Q: What surface of the target does this minibinder cover?

Target, a PilZN3 domain-containing protein from Spirochaetota: MLICAPFQLSMKRAILLVILSRQETVFFQKFQRKMCSINFTFQRSGNKQPINFFVRGILDRVGAVKGKPNVCMLDISYKSCPNDLIEIIGDYITSFESLKTQYESFKDKQIVMNPETAKIMRFNNFVESQFGKLKVQTKLLVVSVNKIILAVPANIPDLKEGMSFVSKLYFQLYQFIVSGRITKVEGPINNYYKVHYEIDFSPELVEIADDYFFRLSITKKR

Starting binder: MRYRYRFGGNPNDDEFVLDVFDASNRRKARRAVEAVAERYPKGSEAYRALLDFFDENQGPRFVR

The predicted pose of the binder on its target:
């Protein structure tokens, strides 16, 4: 058995991410146009027990990802698509559409970071930002689903509008990465730049914003 | 995992069994990708390449 992660799933085919040696890549390429089985183990929304089912298919192609050593994709066409898989795809599409709707409702709703808001959000007050090869600790000043503001140490060179960035945000139970581009740089003040970023869609931030505003509503009732 | 498929076993017996982890949301998808990457040490180029690829993309995509 080979452990895979989905890159794309549809009712007709799967594109799966795998990590293969060069020898393994050649091995799997010999089996192009041959039968394979995909063993799915998925937990449906609202159910505590995972479902397990097999899908038979034909390995159409094994392809390397450019610039990513050992990263390959398996492209598989199903013989038939079982109802379990159709329902999983439908659940995901519905969930993603819901997140997009929530994103629009939270767009431009800024949360100013302080001890109280960090506690409500369960934020660990730690951000690791990457500018090229340089990783640096930054401070989250303001967060929203579409924009963030970071305090960046002034010794980081060449911060300017249009520059792309990656930052890892740390919450009590998990961490995730946001990306985007700089829209404004202020300062320096007290050896820090205040850097404004427009960020790419982040389902994690939408979920965090949803949880924050719910928790805030409960707290304000007191 | 069926090792005979990985090392040039009989092609007529070669139904590959591919294990796909739950990726029904982005947090689960990232855990699935991490499990794939664990075939290599965390400090390795291959491990980092896979996670960088996932982080650079909006995956996974589920389509009709």
């Amino acid at each position: 058995m080979l452990i895979c992660a989905p890159f794309q799933l549809s009712m007709k085919r799967a594109i799966l991410l795998v990590i293969l040696s060069r020898q393994e890549t050649v091995f799997f390429q010999k089996f192009q146009r041959k039968m394979c089985s995909i063993n799915f183990t998925f937990q449906r929304s609202g159910n505590k027990q995972p479902i397990n089912f097999f899908v038979r298919g034909i390995l159409d192609r094994v392809g390397a990802v450019k610039g990513k050593p050992n990263v390959c994709m398996l492209d598989i066409s199903y013989k038939s698509c079982p109802n379990d898989l159709i329902e999983i795809i439908g659940d995901y599409i519905t969930s993603f559409e819901s997140l997009k709707t929530q994103y629009e409702s939270f767009k431009d709703k800024q949360i100013v970071m302080n001890p109280e808001t960090a506690k409500i959000m369960r934020f660990n007050n730690f951000v690791e930002s990457q500018f090229g090869k340089l990783k640096v600790q930054t401070k989250l000043l303001v967060v929203s689903v579409n924009k963030i503001i970071l305090a960046v140490p002034a010794n980081i060179p060449d911060l300017k509008e249009g520059m792309s960035f990656v930052s890892k945000l740390y919450f009590q139970l998990y961490q995730f990465i946001v990306s985007g581009r700089i829209t404004k740089v202020e300062g320096p003040i007290n050896n820090y730049y205040k850097v404004h970023y427009e960020i790419d869609f982040s389902p994690e931030l939408v979920e965090i914003a949803d949880d924050y505003f719910f928790r805030l509503s409960i707290t304000k009732k007191r | 995992m069926r090792y005979r498929y990985r090392f040039g076993g009989n092609p007529n017996d070669d139904e590959f069994v591919l294990d796909v982890f739950d990726a029904s949301n982005r947090r689960k998808a990232r855990r699935a990708v991490e499990a794939v990457a664990e075939r290599y040490p965390k400090g390795s180029e291959a491990y980092r390449a896979l996670l960088d690829f996932f982080d650079e993309n909006q995956g996974p995509r589920f389509v009709r």

A: It covers exposed strand edges and neighbouring hydrophobic patches. Binder residues 16–22 run between target segments 2–4 and 37–41, two binder helices lie around target I19, and the binder's tail pairs with target residues 7–9. All structures and binding effects here are computed predictions, not measurements.

Q: Does F21I/A37Y/P60Y strengthen the binder's predicted hold?

A: No, predicted binding gets far weaker. Binder Y60 adds target L9 to proline's contacts with P6 and F7, but I21 gives up packing on target I3, and Y37 finds no steady partner. The three effects cannot be separated.

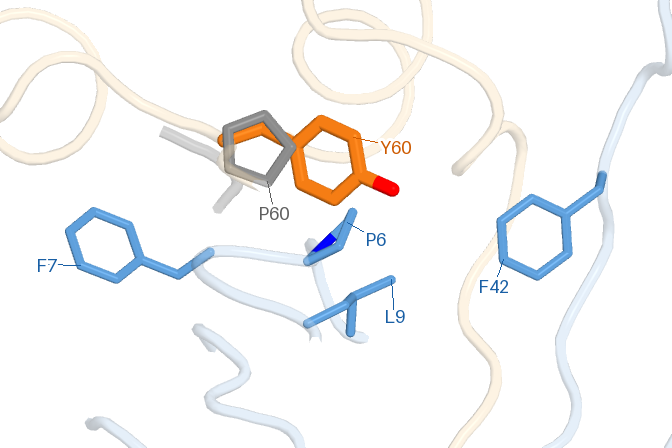
P60Y beside target P6, F7, L9 and F42, with the old side chain gray, the new one orange and target residues blue. Each close-up shows one of several predicted models, with close polar atoms joined by dashes; a bond that most other predictions lack is treated as absent in the text.

Q: Could D52T/E56W/R61N cost some predicted grip?

A: Yes, the modelled grip loosens. Binder W56 trades a salt bridge with target K68 for packing around Q130 and V166. Binder N61 keeps its backbone pairing but loses the hydrogen bond to target Q8, while position 52 stays marginal. The lost polar contacts may outweigh the new packing.

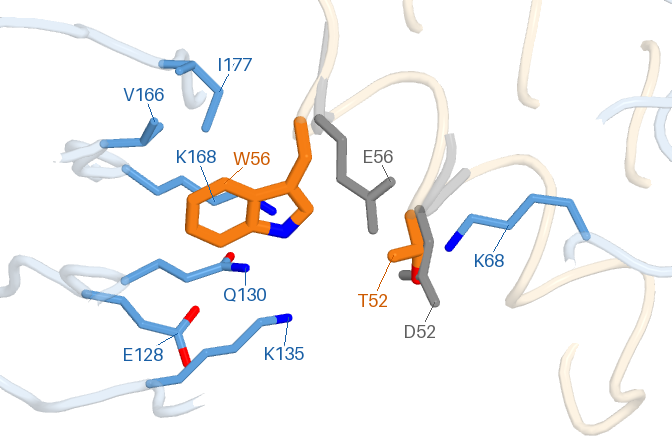
E56W and D52T with target K68, Q130, V166 and K168, the old binder overlaid on the new pose.

Q: Determine whether predicted binding rises after P60L.

A: No, it is predicted to fall. Leucine keeps the contacts with target P6 and F7 and also reaches L9, so local packing does not explain the drop. Proline's rigidity may help position the binder strand that follows.

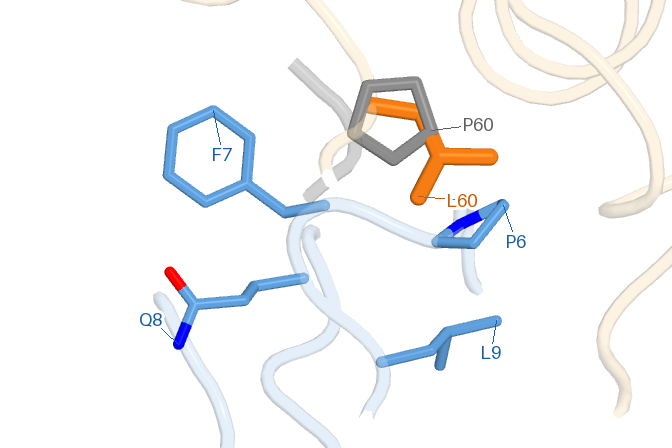
P60L beside target P6, F7, Q8 and L9.

Q: Should the D52E variant bind worse than the working design?

A: No, it is predicted to bind about the same. The longer side chain turns a glancing contact with target K68 into a salt bridge. Binder E56 already pairs with that lysine, so a second acid may add little. The substitution is not kept.

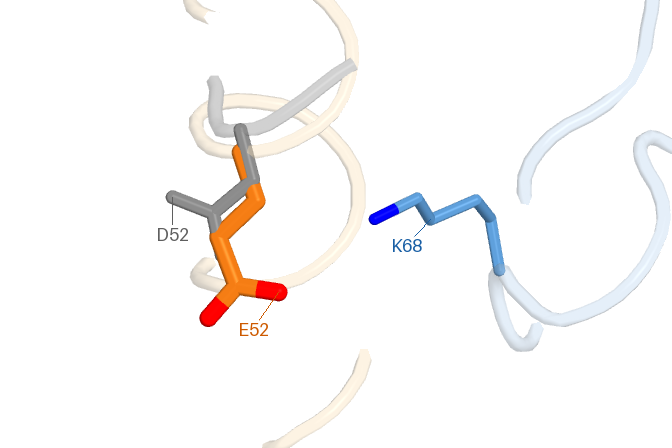
D52E beside target K68.

Q: Briefly: Y5F/F16L/R39Y and binding?

A: Predicted binding is badly impaired. Binder F5 adds target F31 to its F27 contact, while L16 keeps F28 but leaves F31 and C36. Binder Y39 loses all of arginine's contacts, including a salt bridge to target E24 and a hydrogen bond to the I19 backbone. That loss is a plausible cause, though this variant does not isolate it.

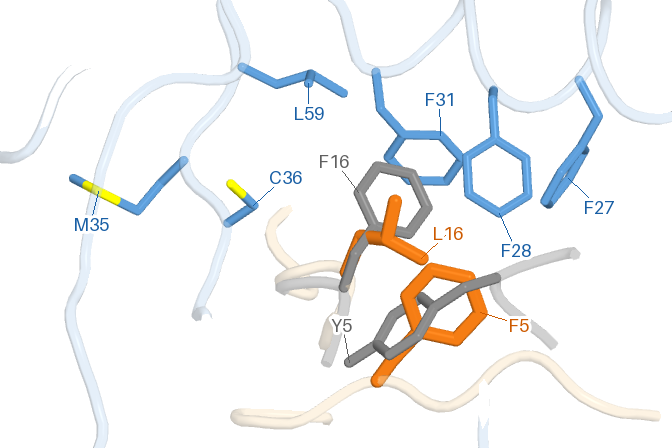
F16L and Y5F near target F27, F28, F31 and C36.

Q: Does L50I strengthen the modelled hold?

A: No, predicted binding stays roughly where it was. Both side chains pack from the binder's second helix against target I19 and V71, suggesting that either branched hydrophobe fits. Leucine stays.

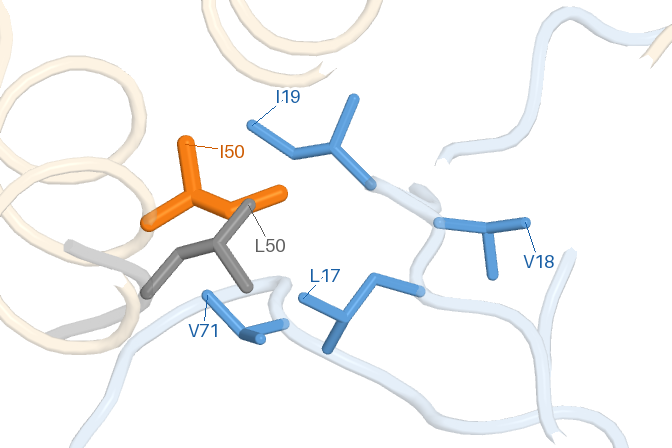
L50I beside target L17, I19 and V71.

Q: Could M1Q/R27E/F53M cost some grip?

A: Yes, the predicted grip loosens greatly. Binder position 1 has no steady contact either way, and E27 loses arginine's packing on target Y174. Binder M53 still touches target F7, L17, V65, K68 and M73, but a flexible chain may fill that hollow less well than a ring. The charge reversal could also contribute.

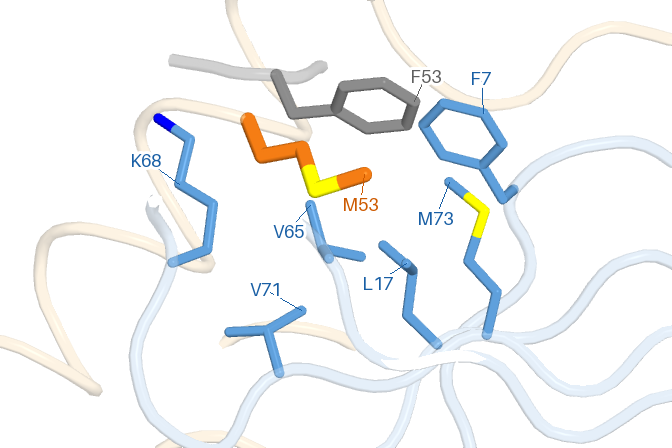
F53M among target F7, L17, V65, K68 and M73.

Q: Determine whether binding rises after R39Y alone.

A: No, predicted binding falls sharply, and the variant's placement is too uncertain to describe new contacts. Binder R39, in the first helix, packs against target L2 and I19, hydrogen-bonds to the I19 backbone and pairs with E24. Tyrosine lacks its charge and flexible reach, which probably matter here.

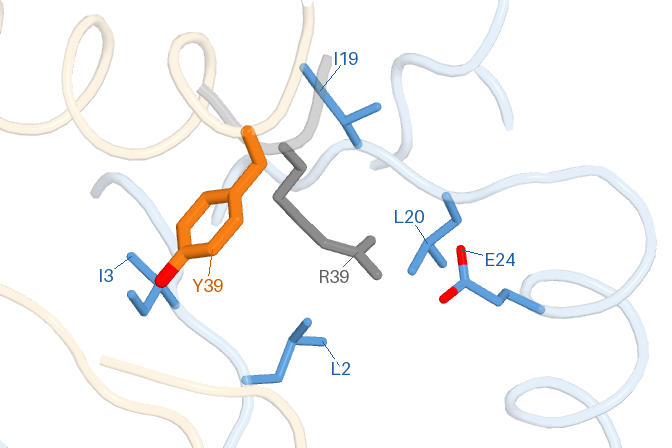
R39Y near target L2, I19 and E24.

Q: Is R4D/K28M/V63M expected to bind worse than the working design?

A: No, the prediction is about the same. Binder D4 gains a backbone hydrogen bond with target M1, and M28 drops a faint contact with Q43. Binder M63 loses target S10 but retains Q8 and the backbone pairing with L9, which may matter more than its side chain. None is carried forward.

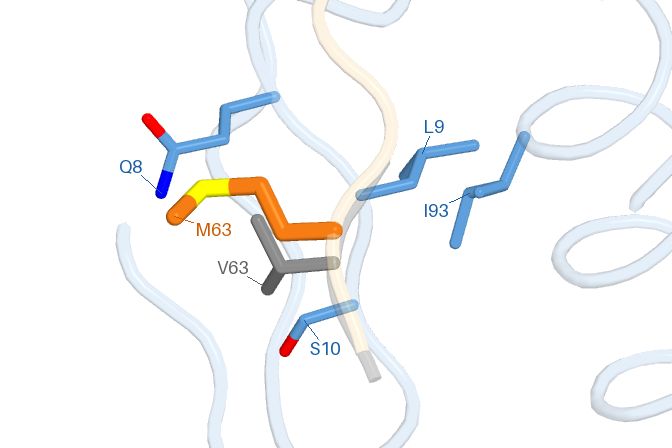
V63M beside target Q8, L9 and S10.

Q: Briefly: F7L/F16L/R64A and binding?

A: It is impaired in the model. Binder L7 loses a light touch on target F27, and position 64 remains peripheral. Binder L16 lets go of target C36 but keeps F28, F31 and the backbone bond to S37. These small shifts do not identify a cause.

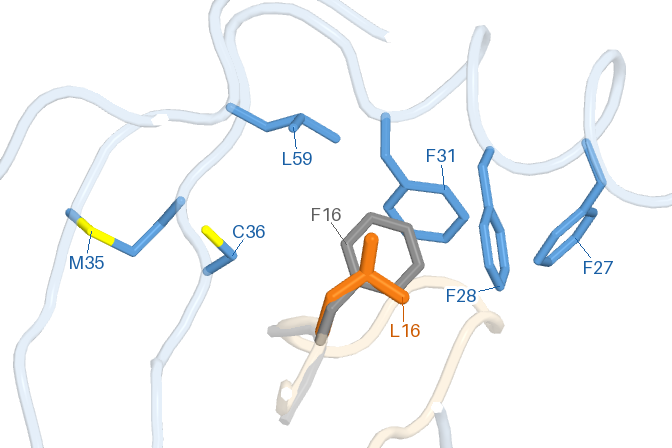
F16L near target F28, F31 and C36.

Q: Does F7W/L18G/A46I strengthen the hold?

A: No, predicted binding gets much weaker. Binder W7 reaches target F28, and I46 keeps alanine's contacts with I19 and N70. Binder G18, however, loses leucine's packing on target L2, C4, I38 and L74 and its backbone bonds to S37 and N39. Neighbouring binder D19 also loses hydrogen bonds, so glycine probably both empties a pocket and loosens the strand.

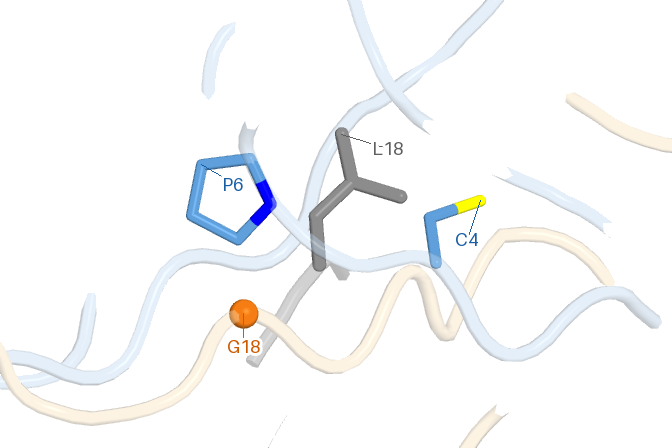
L18G near target C4 and P6, the old binder overlaid on the new pose.

Q: Could F7A/P60N/R61M cost some grip?

A: Yes, the computed grip loosens. Binder A7 no longer brushes target F27, and N60 exchanges packing on target P6 and F7 for a hydrogen bond to Q8. Binder M61 packs on target F7 but loses the backbone pairing, and binder F62 leaves target L9 and I89. The tail appears to slip out of place.

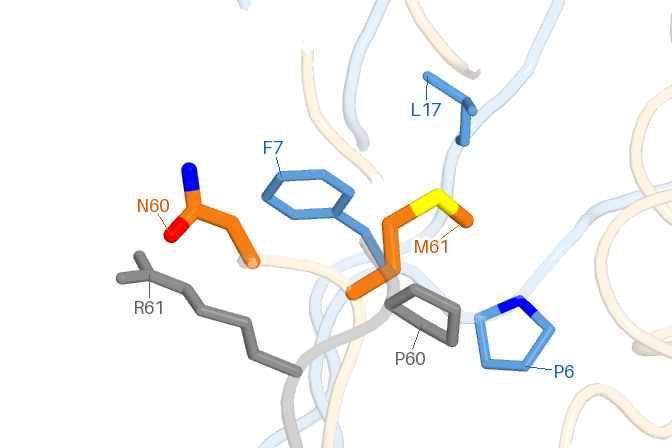
R61M and P60N near target P6, F7 and L17, the old binder overlaid on the new pose.

Q: Determine whether binding rises after F62H.

A: No, the prediction falls. Phenylalanine in the binder's tail sits against target L9, I89 and Y92. Histidine adds Q8 and a hydrogen bond to the L9 backbone but loses I89. A smaller, polar ring seems less suited to this hydrophobic patch.

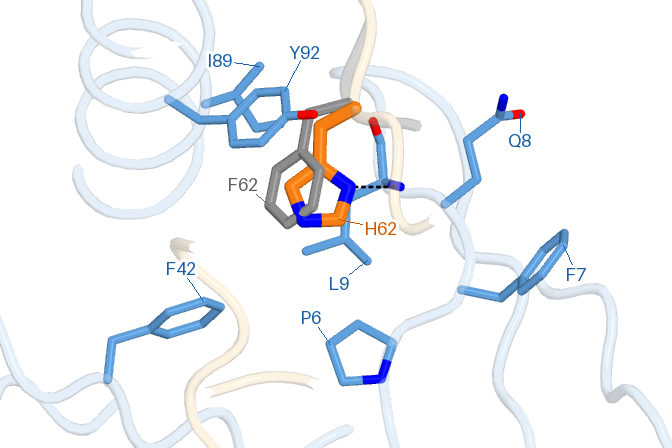
F62H beside target Q8, L9, I89 and Y92.

Q: Should F16L alone bind worse than the working design?

A: No, it is predicted to bind better, and becomes the working design. Leucine keeps target F28, F31 and the S37 backbone bond while releasing C36. Elsewhere, binder V33 gains target A5 and binder L50 gains L17, so the smaller side chain may let the binder settle more comfortably. The earlier losses involving F16L therefore probably reflect its companion substitutions.

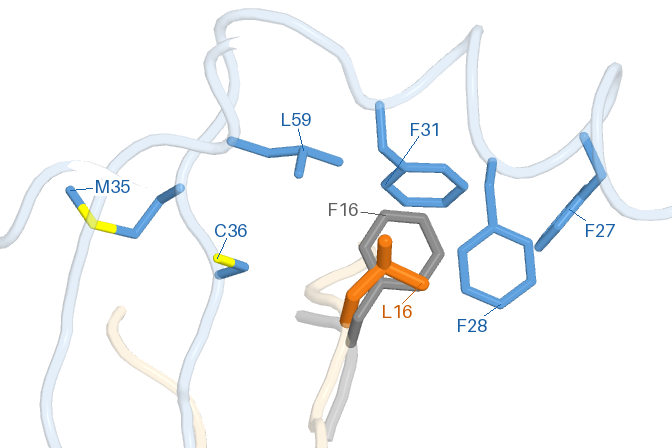
F16L beside target F28, F31, M35 and C36.

Q: Briefly: G9L/F21P/A49S and binding?

A: Predicted binding improves, and all three join F16L in the working design. Binder L9 packs against target F31, where glycine had no steady contact. Binder P21 only grazes target I3 and T41, which phenylalanine packed against, and S49 stays on K68. Added hydrophobic contact or a stiffer loop could help, but no substitution can be credited alone.

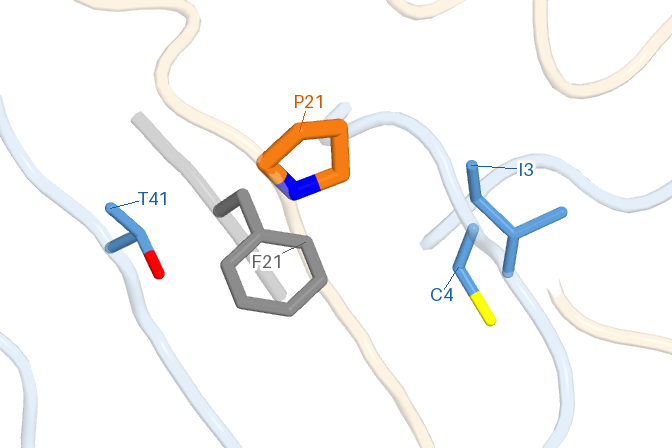
F21P near target I3, C4 and T41.

Q: Does Y5F/L18Y/R64V strengthen the hold?

A: No, modelled binding gets far weaker. Binder Y18 keeps its backbone bonds but trades target I38 for C36 and I76. Binder F5 moves from target E24 toward M1, L2 and F27, while position 64 remains marginal. Binder L9 also loses target F31. Tyrosine may crowd the leucine pocket, though the shifted loop could matter too.

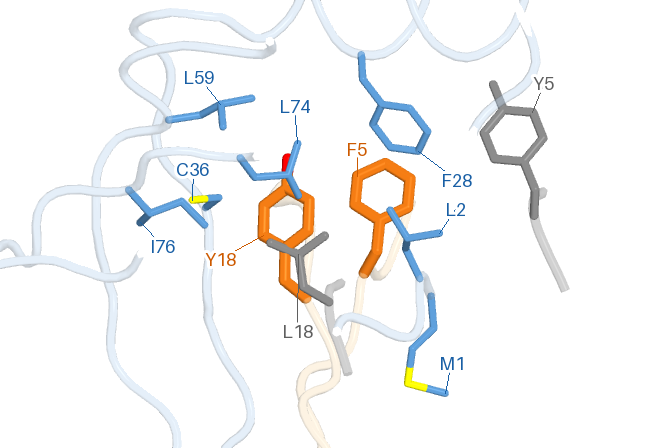
L18Y and Y5F near target L2, F28, C36, L74 and I76.

Q: Could P11L/E15A/R48A cost some grip?

A: Yes, the predicted grip loosens. Binder L11 touches target F27 in place of K30, F31 and K34. Binder A15 loses glutamate's packing, its hydrogen bond to target S37 and its salt bridge with R56. Position 48 gives up only faint contacts, so the two loop substitutions are the likelier causes.

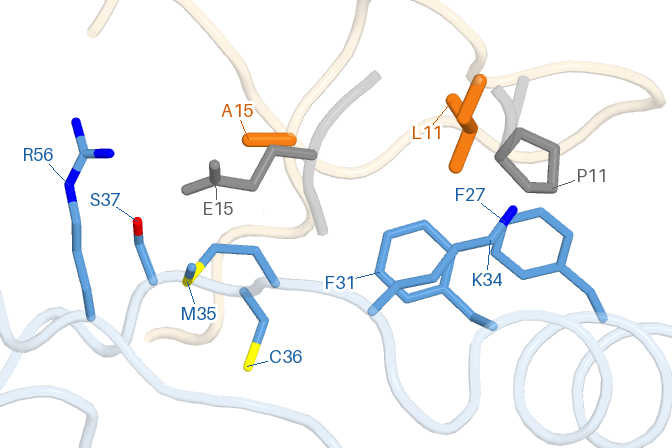
P11L and E15A near target F27, F31, K34, S37 and R56.

Q: Determine whether binding rises after S24N/A37L/A46S.

A: No, it drops steeply in the prediction. Binder N24 gains contacts with target F42 and Q43, L37 still only skims I19, and S46 replaces packing on N70 with a hydrogen bond. Binder V20 loses target I38, and binder D22 loses F42. The contacts do not explain so large a fall.

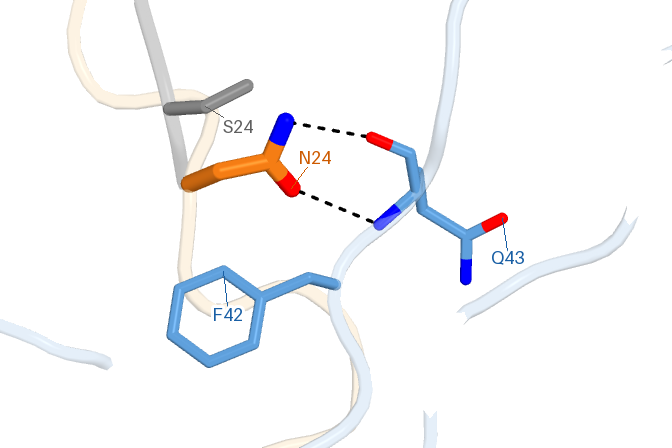
S24N beside target F42 and Q43.

Q: Which design comes out best overall?

A: The one carrying G9L/F16L/F21P/A49S. It is predicted to bind far better than the start, with a confidently modelled interface.

Final binder: MRYRYRFGLNPNDDELVLDVPDASNRRKARRAVEAVAERYPKGSEAYRSLLDFFDENQGPRFVR

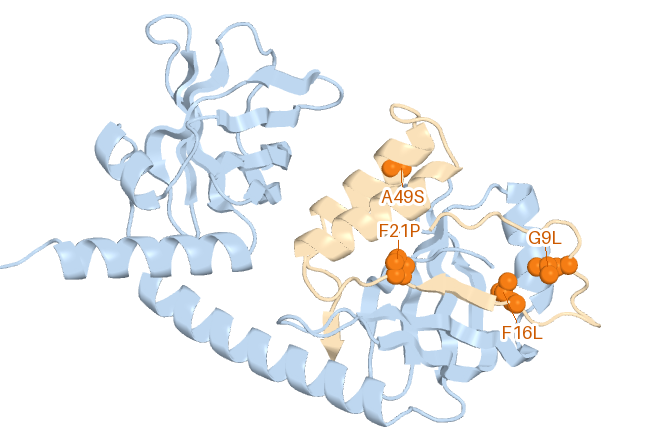
The final complex, with the target pale blue, the binder pale orange and side chains that differ from the start as orange spheres.

Q: What does this target want from a binder?

A: The predictions favor backbone pairing along binder residues 16–20 and 61–63, backed by well-fitted hydrophobic side chains. On the binder, they favor leucine at 16 against target F28 and F31, proline at 60, phenylalanine at 62 against target L9, I89 and Y92, and arginine at 39 facing target E24 and I19. Position 50 takes leucine or isoleucine.

Less directly, the combined substitutions support binder L18 in its pocket, F53 in its hollow, L9 and P11 against target F31, and acids at 15 and 56 facing target R56 and K68.

The predictions argue against tyrosine at binder position 39, histidine at 62, replacing P60 and, less certainly, glycine or tyrosine at 18. Extra contacts alone do not ensure better predicted binding.